Biochemist: An arginine stands out at this site, on a strand of the target beside a tryptophan. The target is a cyanovirin-N domain-containing protein from Mortierella, possibly just one domain: MSGNFSQTSNRITLVDGHILSAHCRKANGEWNESKIDLNDFIGNEDGSFEWNGVNFSQTARDTSLLLGDEAKIVADLQSRDQHLKKSTLNLDERITNVDGRLVFGEF

The binder is a nanobody, numbered sequentially rather than by an antibody scheme, and starts as: QVQLVESGGALVQPGGSLRLSCAASGFTSSKGIFRWYRQAPGKEREWVAGMIVRSGYKSYEDSVKGRFTISRDDARNTVYLQMNSLKPEDTAVYYCNVYSRRDYWGQGTQVTVSS

Structural biologist: That arginine is the target's Arg25. All structures and binding effects here come from a model, with nothing measured. Each mutant changes the template, meaning the best nanobody so far, and is compared with it.

Biochemist: What does R35N do? In CDR1, Arg35 lies against the target's Ala27, Asn28 and Gly29, near the like charge of Arg25.

Structural biologist: It is predicted to weaken binding sharply. No reliable pose emerges, so contacts cannot say why, but removing the charge is evidently not enough.

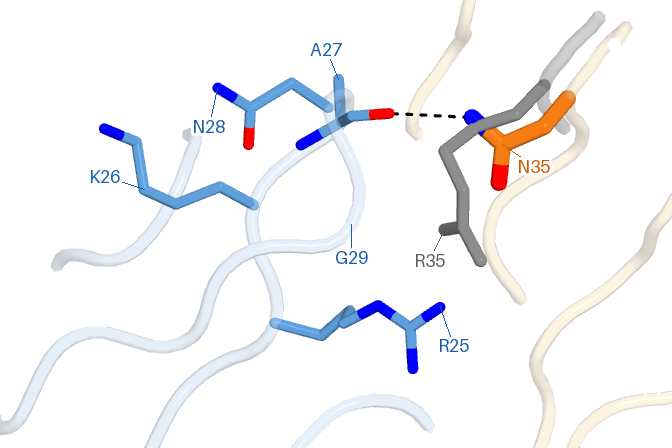
R35N near target Arg25 and Ala27 to Gly29, with the old side chain gray, the new one orange and target residues blue. Dashes in these pictures mark polar contacts in a single prediction; some don't hold up in repeat predictions, and the text doesn't count them.

Biochemist: And Y99S, in CDR3? Tyr99 rests on the target's Thr8, Arg25 and Trp31.

Structural biologist: Binding is predicted to weaken. The placement is uncertain, though serine presumably cannot cover the surface that the ring does.

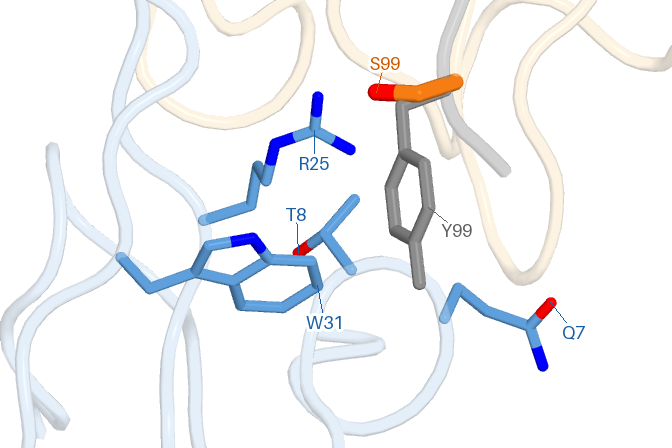
Y99S with target Thr8, Arg25 and Trp31.

Biochemist: Ile33 in CDR1 also meets the target's Thr8 and Arg25. How does I33T fare?

Structural biologist: The model predicts much weaker binding and settles on no dependable pose. Threonine keeps the branching but is smaller and more polar, which may spoil a close nonpolar fit.

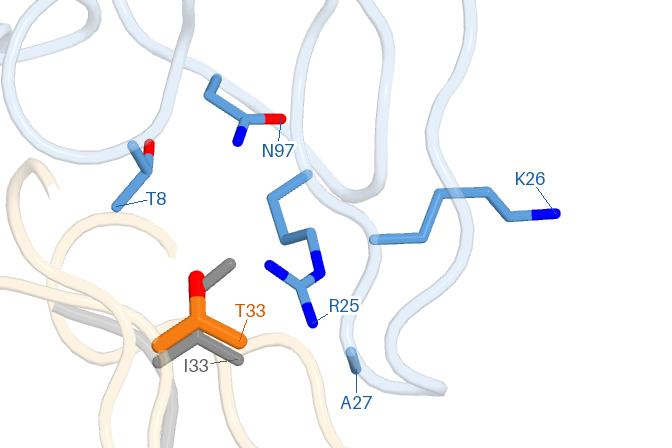
I33T with target Thr8, Arg25, Lys26 and Ala27.

Biochemist: What about I52N? In CDR2, Ile52 sits against the target's Ala27 and Asp99.

Structural biologist: That is predicted to weaken binding greatly. Without a trustworthy structure, I can only suggest that an amide is a poor partner for the methyl group of Ala27.

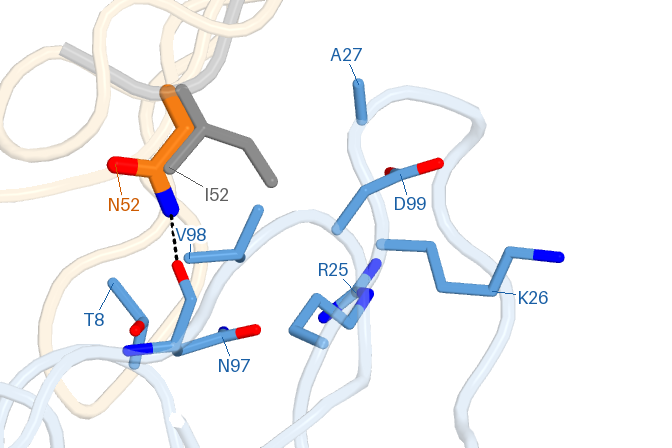
I52N with target Ala27, Val98 and Asp99.

Biochemist: R35M returns to the arginine lying along the target's Ala27 to Gly29, close to Arg25. What happens?

Structural biologist: Methionine is predicted to strengthen binding, and this mutant becomes the template. Met35 touches the target's Gly29. It probably relieves repulsion from Arg25 while offering a nonpolar surface that asparagine lacks.

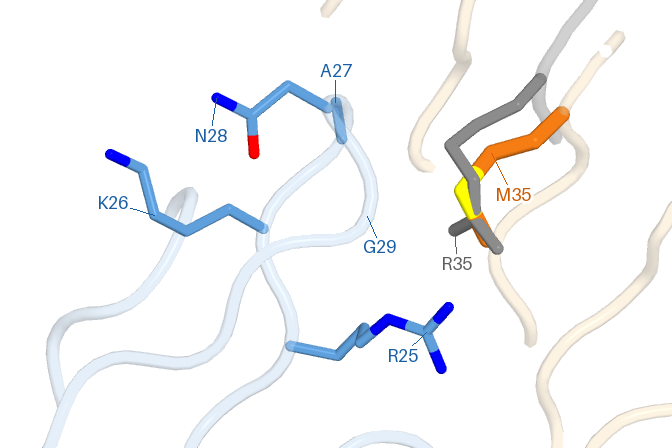
R35M with target Arg25, Ala27, Asn28 and Gly29.

Biochemist: K31E reverses a charge in CDR1, where Lys31 contacts the target's Asn4 and Gln7. What follows?

Structural biologist: Binding is predicted to strengthen, so Glu31 joins Met35 in the template. It keeps both partners, while its neighbors shift. The binder's Ser29 gains a hydrogen bond to target Gln7, and Arg54 gains one to the target's Gly3 backbone, although Tyr57 loses its bond to target Asp99. Ile33 trades the target's Thr8 for Lys26. The benefit may be indirect, perhaps from less positive charge near the binder's own arginines.

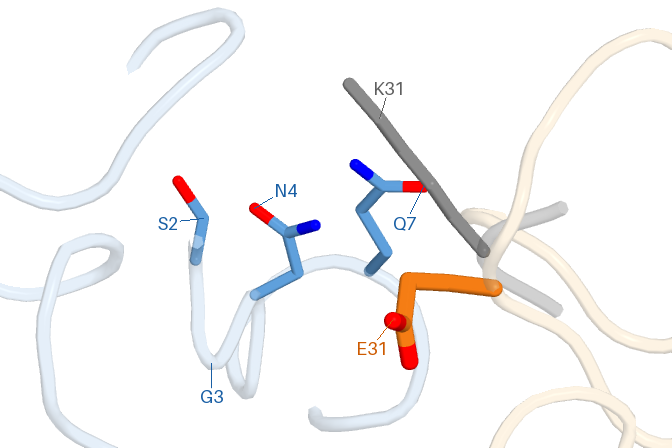
K31E with target Gly3, Asn4 and Gln7.

Biochemist: Consider R101D in CDR3. Arg101 pairs backbone to backbone with the target's Gln7, leans on Gln7 and Asp69, and hydrogen-bonds to the Asp69 backbone.

Structural biologist: It is predicted to weaken binding severely. Asp101 retains only the backbone pairing. It is probably too short to reach the target's Asp69 loop, and its negative charge would be unwelcome there.

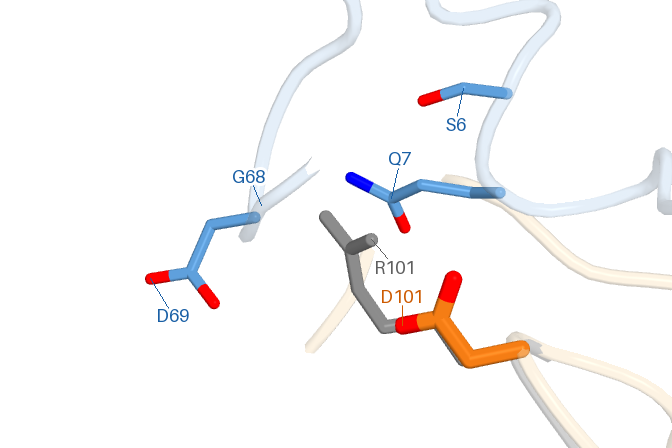
R101D with target Gln7, Gly68 and Asp69.

Biochemist: Y99G removes the side chain that covers the target's Thr8, Arg25 and Trp31. With what result?

Structural biologist: Far weaker binding is predicted. Gly99 only grazes Thr8 and Arg25, and no longer reaches Trp31. Together with the serine result, that suggests the ring's bulk matters, and glycine may also loosen CDR3.

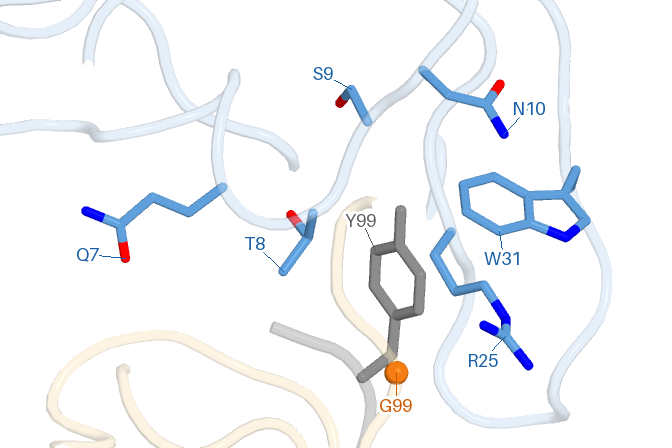
Y99G with target Thr8, Arg25 and Trp31.

Biochemist: Next door, Ser100 now makes only faint contact with the target's Gln7. What does S100R do?

Structural biologist: This change is predicted to strengthen binding and is carried forward with Glu31 and Met35. Arg100 lies against Gln7 and hydrogen-bonds to it, while the binder's Ser29 gives up its own bond there. Glu31 also gains a hydrogen bond to the target's Asn4. A larger polar side chain seems to engage Gln7 more fully.

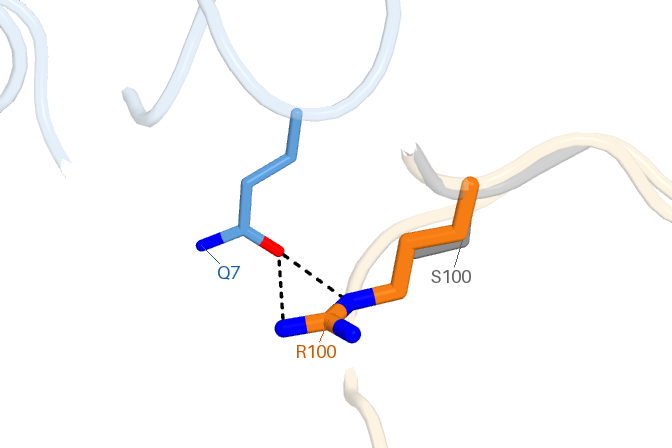
S100R with target Gln7.

Biochemist: Then R100H, replacing that arginine and its hydrogen bond to the target's Gln7?

Structural biologist: Predicted binding is essentially unchanged, and the template keeps arginine. His100 rests on Gln7 without the hydrogen bond, and the binder's Ser29 bonds to Gln7 again. So the arginine's own bond appears dispensable.

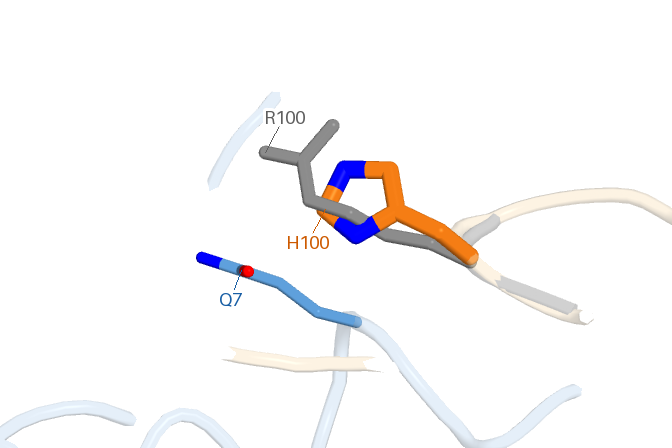
R100H with target Gln7.

Biochemist: And R100M, at the same arginine touching and bonding to the target's Gln7?

Structural biologist: Methionine is predicted to weaken binding. It too rests on Gln7, with the binder's Ser29 bond restored, so contacts hardly distinguish it from histidine. My inference is that this spot prefers polarity as well as size.

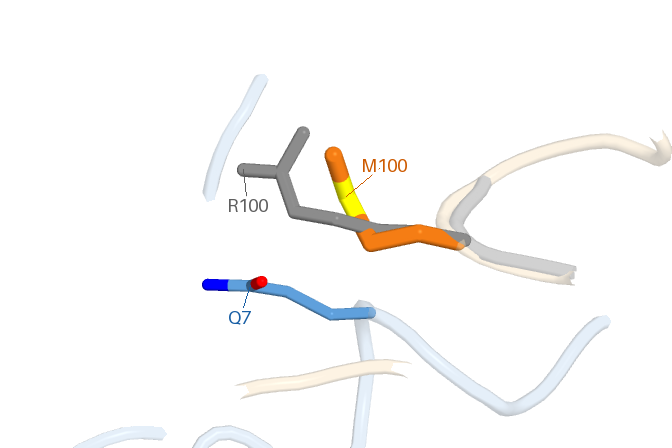
R100M with target Gln7.

Biochemist: Glu31 hydrogen-bonds to the target's Asn4 and touches both Asn4 and Gln7. How does E31R compare?

Structural biologist: The prediction is much weaker binding. Arg31 still meets Asn4 but loses the hydrogen bond and the Gln7 contact. The binder's Arg54 also lets go of the target's Gly3 backbone and Thr96. Since lysine trailed glutamate too, positive charge seems ill suited here.

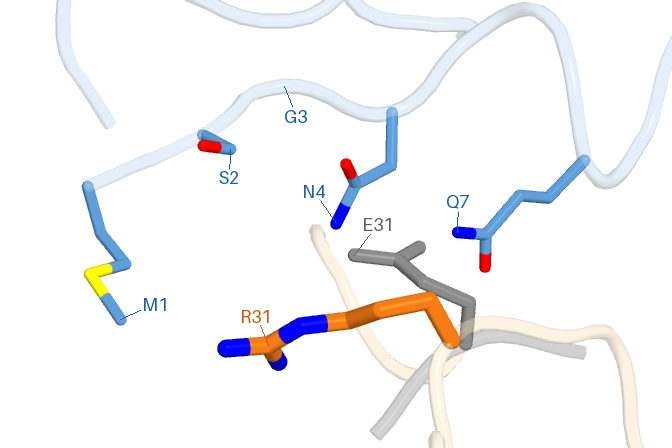
E31R with target Gly3, Asn4 and Gln7.

Biochemist: I33L swaps one isomer for another. In this template, Ile33 lies on the target's Arg25 and Lys26.

Structural biologist: Leucine is predicted to weaken binding substantially. It touches Arg25 and Ala27 instead, and the binder's Arg54 again loses its Gly3 bond and Thr96 contact. With threonine also faring badly, the position seems to need both isoleucine's shape and its nonpolar character.

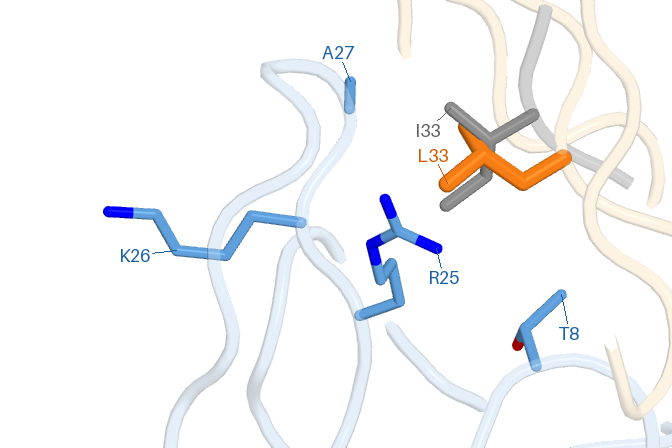
I33L with target Arg25, Lys26 and Ala27.

Biochemist: What of Y57L in CDR2, where Tyr57 contacts the target's Ala27 and Asp99?

Structural biologist: It is predicted to leave binding about the same, and tyrosine stays. Leu57 merely brushes those two residues, so the ring probably contributes little, perhaps because the binder's Ile52 already covers them.

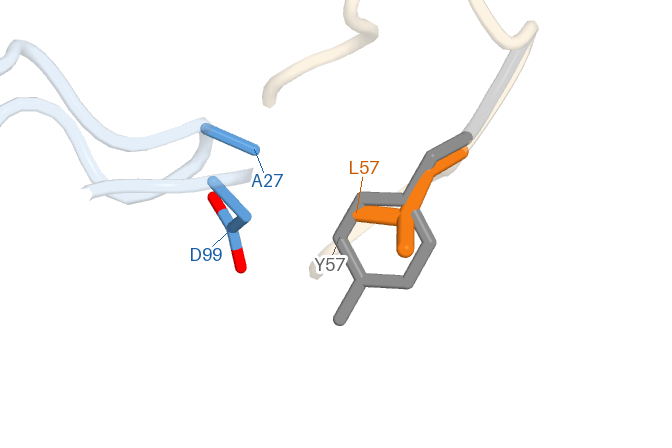
Y57L with target Ala27 and Asp99.

Biochemist: R54K keeps the charge in CDR2. Arg54 hydrogen-bonds to the backbone of the target's Ser2 and Gly3, and sits against Gly3 and Thr96.

Structural biologist: Binding is predicted to weaken. Lys54 preserves the packing and the Ser2 bond but loses the bond to Gly3. Arginine's broad guanidinium group can likely bridge neighboring backbone carbonyls better than lysine's amine.

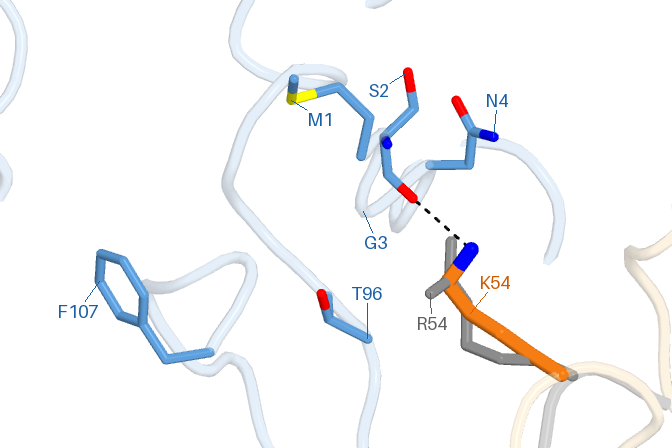
R54K with target Ser2, Gly3 and Thr96.

Biochemist: And M35T, where Met35 touches the target's Gly29?

Structural biologist: No appreciable shift in binding is predicted, so methionine remains. Thr35 only skims the target's Ala27, while the binder's Asn97 gains a hydrogen bond to target Arg25. Length therefore seems unnecessary. Methionine and threonine are both neutral and carry a methyl group, but the contacts do not explain why asparagine fares so much worse.

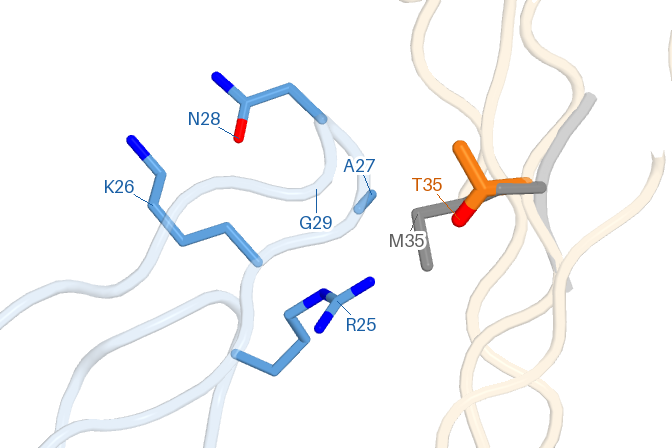
M35T with target Arg25, Ala27 and Gly29.

Biochemist: Which design comes out best overall?

Structural biologist: K31E+R35M+S100R, which is predicted to bind far more strongly than the starting nanobody and has a confidently modelled interface. Its sequence is: QVQLVESGGALVQPGGSLRLSCAASGFTSSEGIFMWYRQAPGKEREWVAGMIVRSGYKSYEDSVKGRFTISRDDARNTVYLQMNSLKPEDTAVYYCNVYRRRDYWGQGTQVTVSS

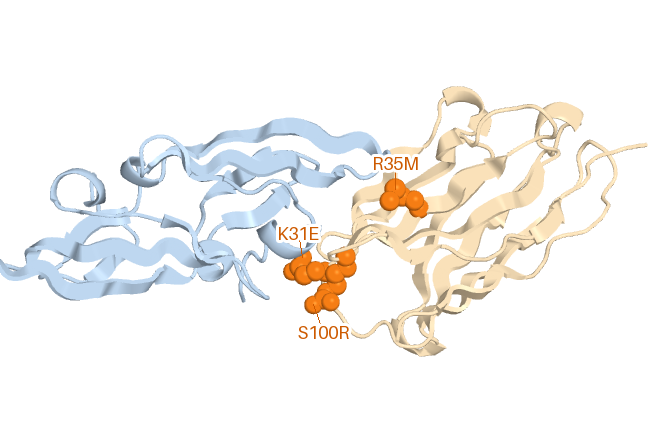
The whole final complex, with the target pale blue, the binder pale orange and the changed side chains as orange spheres.

Biochemist: So what does this target want from a binder?

Structural biologist: Around the target's Arg25, the predictions favor snug packing from the binder's Ile33 and the large ring of Tyr99, with neutral methionine or threonine at position 35. Over the target's Ala27, they favor nonpolar Ile52, while position 57 accepts tyrosine or leucine. The binder's Asp103 forms a salt bridge with Arg25, and framework Trp47 hydrogen-bonds to the Ala27 backbone, though neither is varied here.

The rest is mainly polar. The predictions favor Glu31 beside the target's Asn4, arginine or histidine at position 100 against its Gln7, Arg54 reaching its Ser2 and Gly3 backbone, and Arg101 reaching its Asp69 loop.

In the binder, they argue against positive charge at 31, arginine or asparagine at 35, asparagine at 52, small residues at 99, serine or methionine at 100, and aspartate at 101. Even conservative swaps, leucine at 33 or lysine at 54, are predicted to weaken binding.